Mutating a nanobody against a bacterial Rieske domain-containing protein

The starting design was a nanobody that laid its CDR3 along a strand of a bacterial Rieske domain-containing protein, while CDR2 and the framework covered a neighbouring hydrophobic patch.

Target sequence: MAEFHKAAKTTDLEPGAIICVDVAGTRVALYNLDGEFYATSPSCTHIEADLSDGYIEDDEVVCPLHFASFNIKTGETTGPPADEDLTTYPVRVHGDDIEVEI

Starting nanobody: ELQLVESGGGLVQAGGSLTVSCAASGFAISDLNMGWSRQAPGKERELVAMILRDGIIAYADTVEGRFTISRDNAKNTLYLQMNSLKPEDTAMYYCVAILLEESGSVKRSLTYWGQGTQVTVSG

The predicted pose of the binder on its target:
């Protein structure tokens, strides 16, 4: 059964930042998009590249190796070369904690 | 604080060459993923070249073979050598840097942009 787990502190992730963490044995990328937090699988689906090596532009994360981009809120690829979406995870803030449902 | 200042833009004839530079301060560029993005009038910004801190280099298909990204760690400066320039290369060129911090299994990044330098290719 999926449960919310502590992933990071809100103070660890300023606007525009990406963090990759282990959450209950699963690697997760967390994003601060204008003060709201989102979570996806951490790897570019075209190749196994770490999205935390890339950057946020608008509401997309851009992979630095093949320049693939993904919508952070929905996980959907927004351009070639990637043709598979990221997995997204529900996120909530509980006190100072960013929690992710896995 | 990481700061990025681009320079070297200007007017150049089609087929010509130009080098743009990005001077960084506040952090050593050897610790950063860095690159160049451009925005042509009326178009969205597009990433054209990246060099990762470990030295891996990537280019957009539209510039591969014509553009060369490089860095000089002693001058803390990133370069983009642009050859065989075309009118469609006309754009504001922005330096982008990704500051990476790692602690154990946690990896965190934060993105910084310069103000841009204009490259105009005529003919």
């Amino acid at each position: 059964m999926a449960e919310f787990h502590k992933a990071a502190k809100t103070t660890d992730l300023e606007p525009g930042a990406i963090i990759c963490v282990d959450v209950a044995g699963t690697r997760v990328a967390l994003y601060n998009l204008d003060g709201e937090f989102y979570a996806t699988s951490p790897s570019c689906t075209h190749i196994e590249a770490d999205l935390s090596d890339g950057y946020i532009e608008d509401d997309e994360v851009v992979c630095p190796l093949h320049f693939a981009s993904f919508n952070i809120k929905t996980g959907e690829t927004t351009g070639p070369p990637a043709d598979e979406d990221l997995t997204t995870y529900p996120v909530r803030v509980h006190g100072d904690d960013i929690e992710v449902e896995i | 604080e990481l700061q990025l200042v681009e320079s070297g833009g200007g007017l150049v004839q089609a087929g010509g060459s130009l080098t743009v530079s990005c001077a960084a301060s506040g952090f050593a560029i050897s610790d950063l993923n860095m690159g160049w993005s451009r925005q042509a009038p009326g178009k969205e910004r597009e990433l054209v070249a990246m060099i990762l801190r470990d030295g891996i280099i990537a280019y957009a298909d539209t510039v591969e073979g014509r553009f060369t990204i490089s860095r000089d760690n002693a001058k803390n400066t990133l370069y983009l050598q642009m050859n065989s320039l075309k009118p469609e290369d006309t754009a504001m060129y922005y330096c982008v840097a990704i500051l990476l911090e790692e602690s154990g299994s946690v990896k965190r990044s934060l993105t910084y942009w310069g103000q841009g330098t204009q490259v105009t290719v005529s003919g």

Numbering is sequential along each chain and follows no antibody scheme. All structures and binding changes here were computed by structure prediction, not measured.

In CDR3, K107 and S109 made backbone-to-backbone hydrogen bonds with target C20 and I18. Binder L47, I98, T111 and W113 gathered around target Y55, while binder L47, M50, L52, A58 and A60 covered the patch formed by target P64, L65 and F67. Binder N33 hydrogen-bonded to the backbone of target D53, and binder R45 formed a salt bridge with target E57. This design was the first template, meaning the best design so far, from which each step was made.

1. S109->H and T111->I changed two CDR3 residues. The serine had hydrogen-bonded to the backbone of target I18 and S52, and the threonine had rested on target Y55. Predicted affinity was about the same, and the template stayed. H109 still bonded to both backbones and I111 still met Y55, so the new residues apparently filled much the same roles.

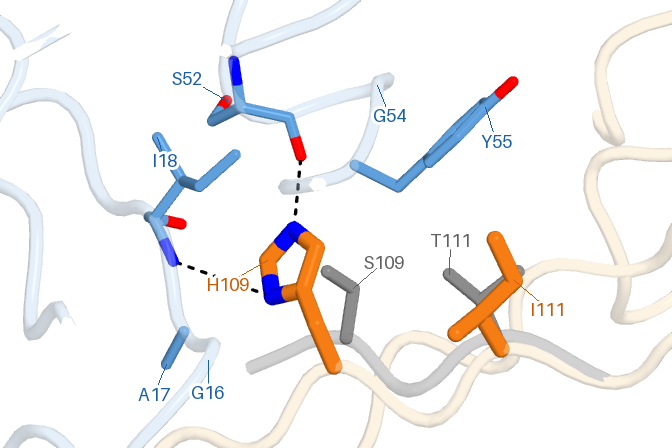
S109->H and T111->I near target I18, S52 and Y55, with the old binder laid onto the new pose, old side chains gray, new ones orange and target residues blue. Only one of the repeated predictions is pictured each time, with dashes for its possible hydrogen bonds; the text goes by what most predictions agree on, which may be fewer bonds.

2. R108->I removed a CDR3 arginine that had formed a salt bridge with target E14 and a hydrogen bond to the backbone of target D12. The variant came out level in the prediction and was not kept. I108 lay against target I19, and this hydrophobic contact may have offset the lost polar ones.

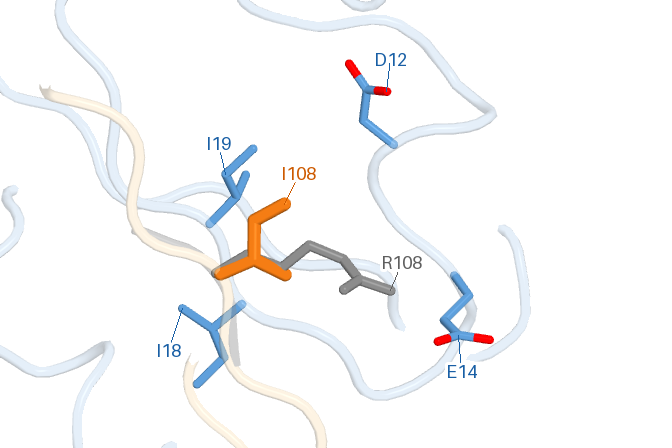
R108->I with target D12, E14, I18 and I19.

3. K107->L and S109->N altered both CDR3 residues paired with the target strand. The lysine had also formed salt bridges with target D50 and D53. The modelled interaction hardly changed, leaving the template in place. L107 lost those bridges and the bond to target C20, while N109 kept the serine's bonds and added one to the backbone of target G54. One mutation may have compensated for the other.

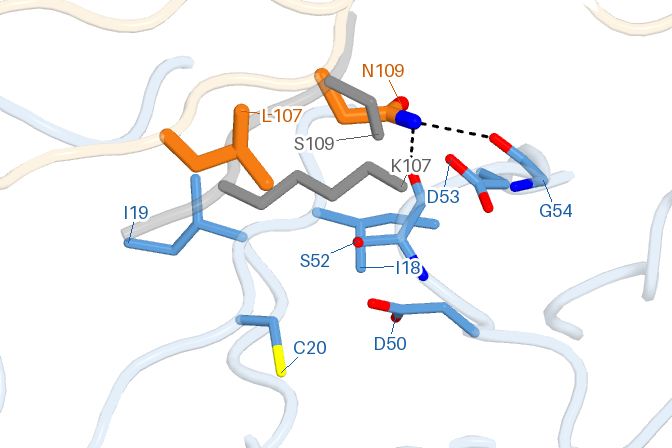
K107->L and S109->N with target I18, C20, D50, D53 and G54.

4. I98->H replaced a CDR3 isoleucine seated against target D53, G54 and Y55. The mutation was predicted to weaken binding and was dropped. H98 retained only Y55, and the binder's N33 hydrogen bond and R45 salt bridge disappeared. A polar ring probably fitted this spot less well than a branched aliphatic group.

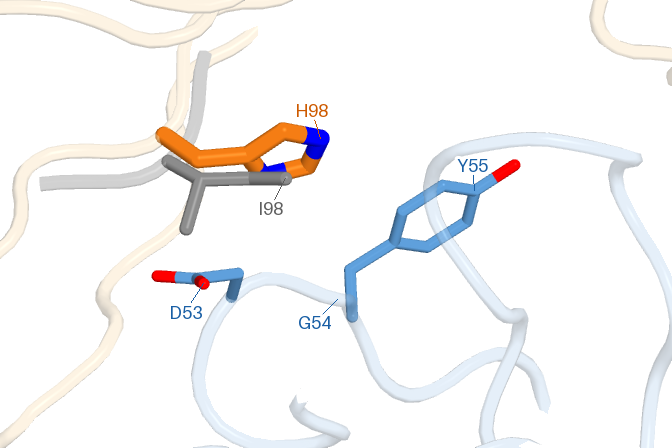
I98->H with target D53, G54 and Y55.

5. L100->T changed a CDR3 leucine that only grazed S52 and D53 in a target helix. Predicted affinity held steady, so the leucine stayed. Threonine made equally little contact, which may explain why its hydroxyl brought nothing.

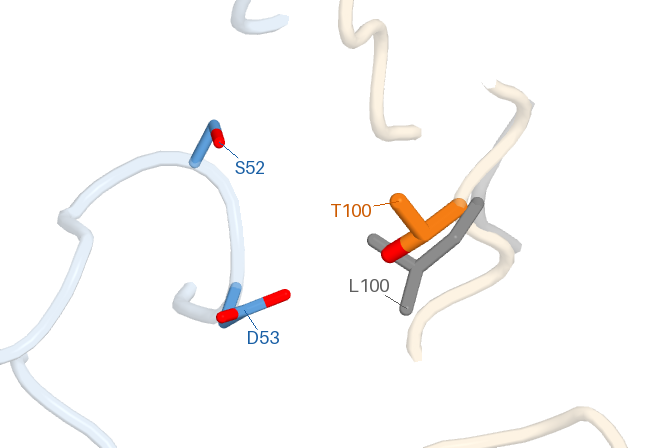
L100->T beside target S52 and D53.

6. L100->V put valine in place of the same leucine, at the fringe of target S52 and D53. The modelled interaction got stronger, and this variant became the template. V100 itself still scarcely reached the target. Nearby, binder K107 settled against target D50, and binder R108 lost its salt bridge to target E14. These contacts did not clearly explain the gain.

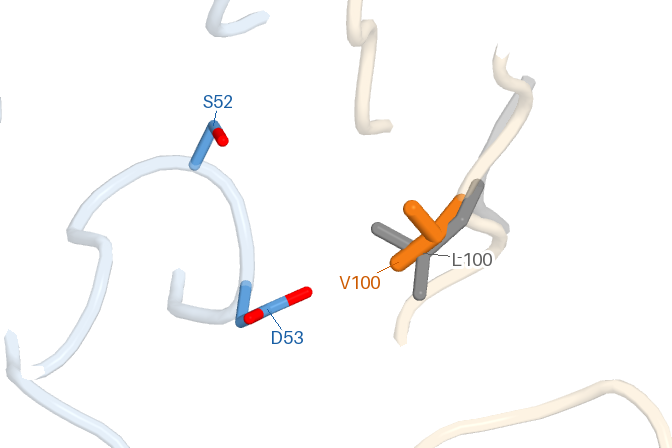
L100->V beside target S52 and D53.

7. Y59->F in CDR2 was combined with R108->Y in CDR3. Y59 had only brushed target F67, whereas R108 had touched target D12 and I19 and bonded to the D12 backbone. The pair came out ahead in the prediction, and both were carried forward. F59 remained marginal, but Y108 lay against target L13, A17 and I19 and hydrogen-bonded to E14. A ring tipped with a hydroxyl plausibly suited this hydrophobic surface with its acidic edge, although this step did not separate the mutations.

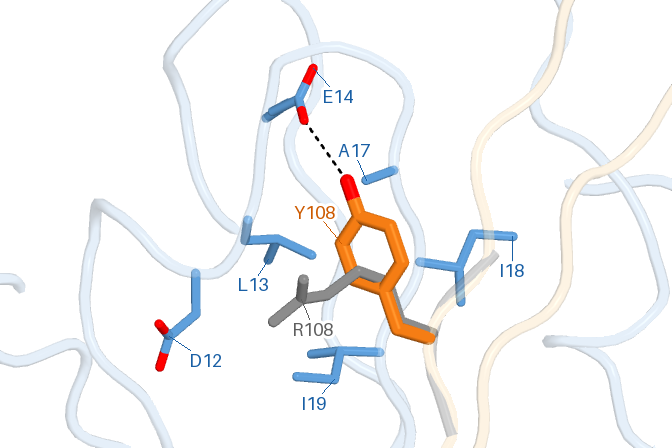
R108->Y with target D12, L13, E14, A17 and I19.

8. I56->L in CDR2 accompanied S109->R in CDR3. The isoleucine had made slight contact with target L65, and the serine had bonded to the backbone of target I18 and S52. Predicted affinity was far lower, and the pair was discarded. The nanobody could no longer be placed reliably, so there were no new contacts to read. Arginine may have been too long to fit beside the target strand, but it was not tested alone.

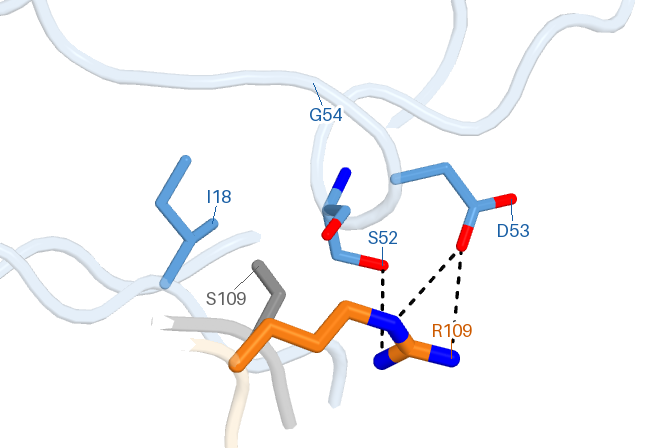
S109->R with target I18, S52, D53 and G54.

9. A58->S added a hydroxyl to a CDR2 alanine that touched target L65 and F67. Predicted binding was essentially unchanged, and alanine was retained. S58 kept the F67 contact but not L65, suggesting that a small polar residue was tolerable here.

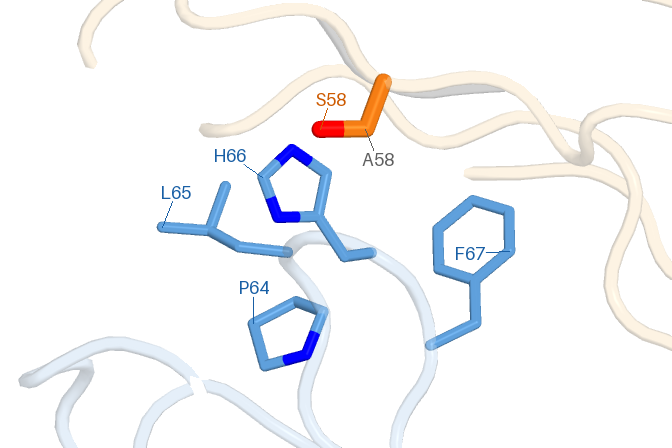
A58->S with target P64, L65, H66 and F67.

10. I98->Y and T111->R enlarged two CDR3 residues that both contacted target Y55, with I98 also reaching target D53 and G54. The variant fell far behind in the prediction and was set aside. No dependable binding pose emerged. Crowding around Y55 was a plausible cause, though neither mutation could be blamed individually.

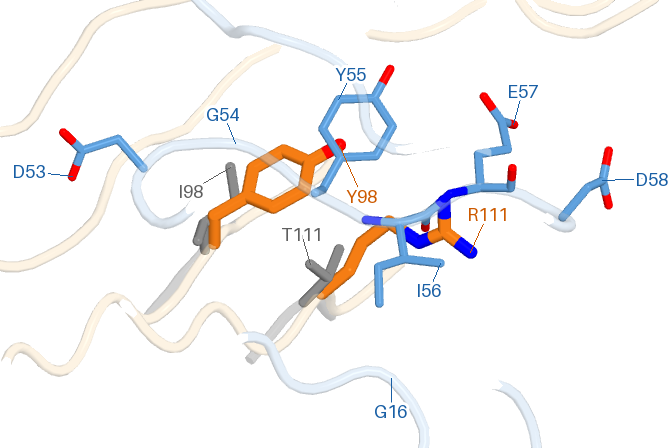
I98->Y and T111->R, laid onto the earlier design's pose, with target D53, G54, Y55 and E57.

11. A58->W placed a bulky ring where the binder's alanine had met target L65 and F67. The modelled interaction got much weaker, so the template stood. W58 touched only F67, binder M50 and L52 both lost target P64, and binder N33 lost its bond to target D53. Since serine had been tolerated, size was the likely problem, with tryptophan wedging CDR2 away from the target loop.

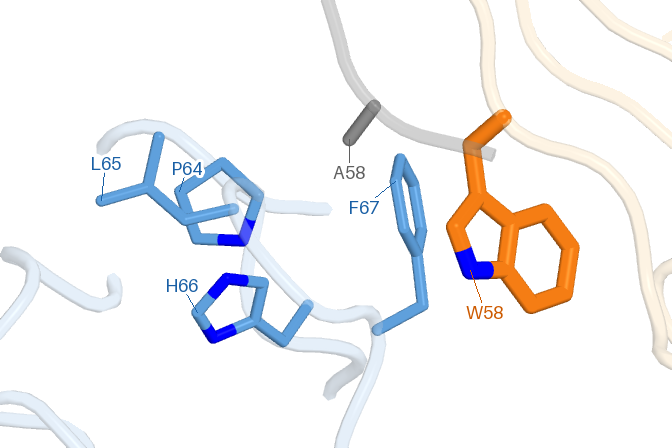
A58->W with target P64, L65, H66 and F67.

12. Y108->R and L110->Y were made together in CDR3. Y108 had engaged target L13, E14, A17 and I19, and L110 had lain on target E14, G16 and A17. Predicted affinity was lower, and neither mutation was kept. R108 reached only I19, while Y110 held E14 and A17. Losing the tyrosine's contacts at 108 seemed a likely cause, but a cost at 110 could not be excluded.

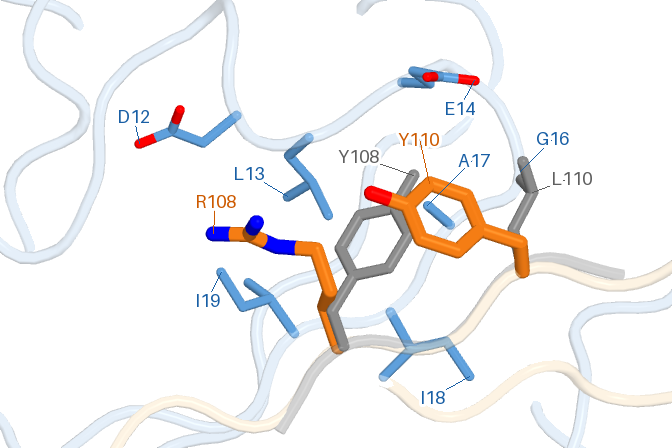
Y108->R and L110->Y with target L13, E14, G16, A17 and I19.

13. L110->Q put a polar amide in place of the CDR3 leucine on target E14, G16 and A17. The prediction showed no real difference, and the template was unchanged. Q110 only skimmed the target, and binder Y108 lost its hydrogen bond to E14. Neither that bond nor close packing at 110 appeared essential.

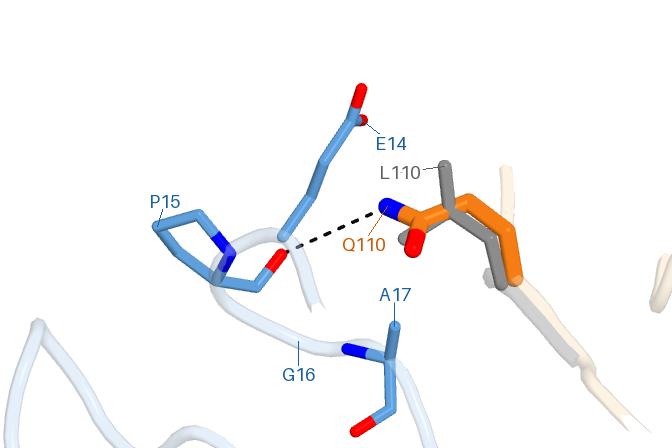
L110->Q with target E14, P15, G16 and A17.

14. T111->A trimmed the CDR3 threonine resting on target Y55. This was predicted to strengthen binding, and the variant became the template. A111 still touched Y55, while binder Y108 lost contact with target I19. No new contact accounted for the gain, though the smaller side chain may have sat more easily against the ring.

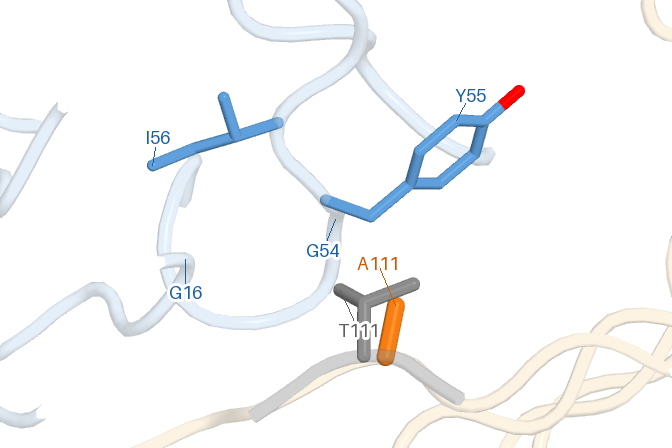
T111->A with target G16, G54, Y55 and I56.

15. F59->Y restored the original CDR2 residue, where phenylalanine had made only glancing contact with target F67. The modelled interaction stayed about as strong, so F59 remained. Tyrosine was just as peripheral, which suggested that the gain in step 7 had come mainly from R108->Y.

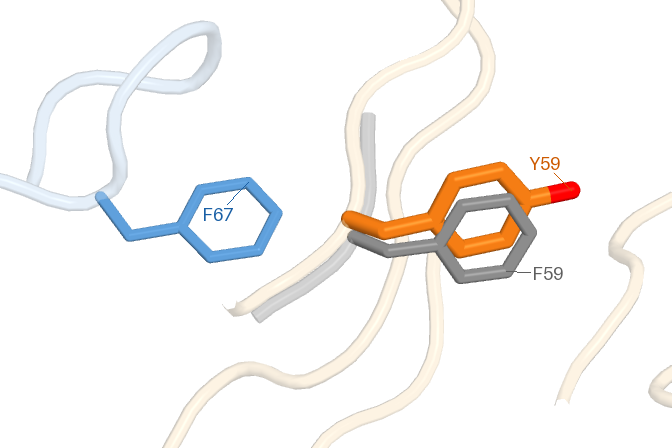
F59->Y beside target F67.

16. S105->H replaced a CDR3 serine that hydrogen-bonded to target D22 and, through its backbone, to target R27. Predicted affinity barely moved, and serine was kept. H105 preserved both bonds and also leaned on D22, an extra contact that apparently added little.

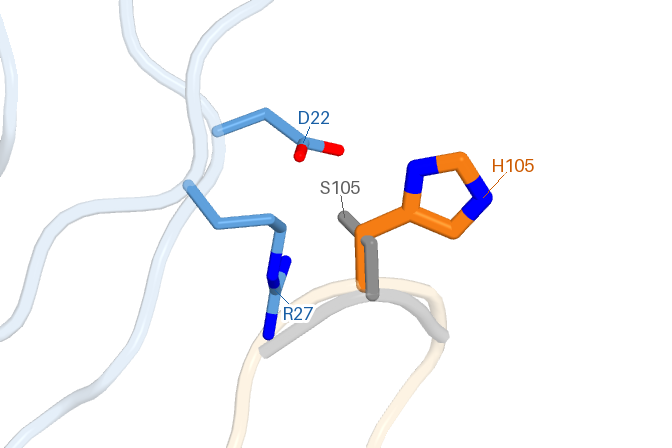
S105->H with target D22 and R27.

The best design overall was the template from step 14, carrying L100->V, Y59->F, R108->Y and T111->A. It came out far ahead of the start in the prediction, and its interface was modelled with confidence.

Final nanobody: ELQLVESGGGLVQAGGSLTVSCAASGFAISDLNMGWSRQAPGKERELVAMILRDGIIAFADTVEGRFTISRDNAKNTLYLQMNSLKPEDTAMYYCVAILVEESGSVKYSLAYWGQGTQVTVSG

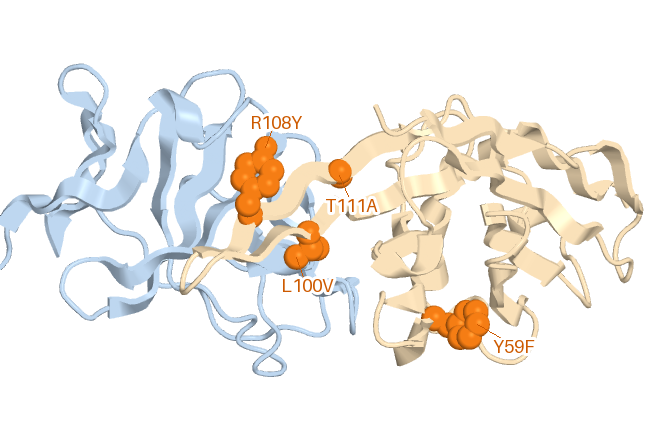
The whole final complex, with the target pale blue, the binder pale orange and the side chains that differ from the start as orange spheres.

Against this target, the predictions favor a CDR3 that pairs its backbone with target I18 and C20 and presents a tyrosine at 108 to target L13, E14 and A17. Around target Y55, they favor aliphatic I98 and small A111, alongside framework L47 and W113, which were never varied. Binder position 58 does best when small, leaving M50 and L52 seated on target P64. Valine is preferred to leucine or threonine at binder position 100, for no clear structural reason. Serine suffices at binder position 109, and positions 59, 105 and 110 allow some variation.

The predictions argue against tryptophan at binder position 58, histidine at 98, and the pairs I98->Y with T111->R, I56->L with S109->R, and Y108->R with L110->Y. Despite the acidic residues at this site, CDR3 salt bridges appeared replaceable, whereas every large predicted loss involved added bulk at a position already in contact with the target.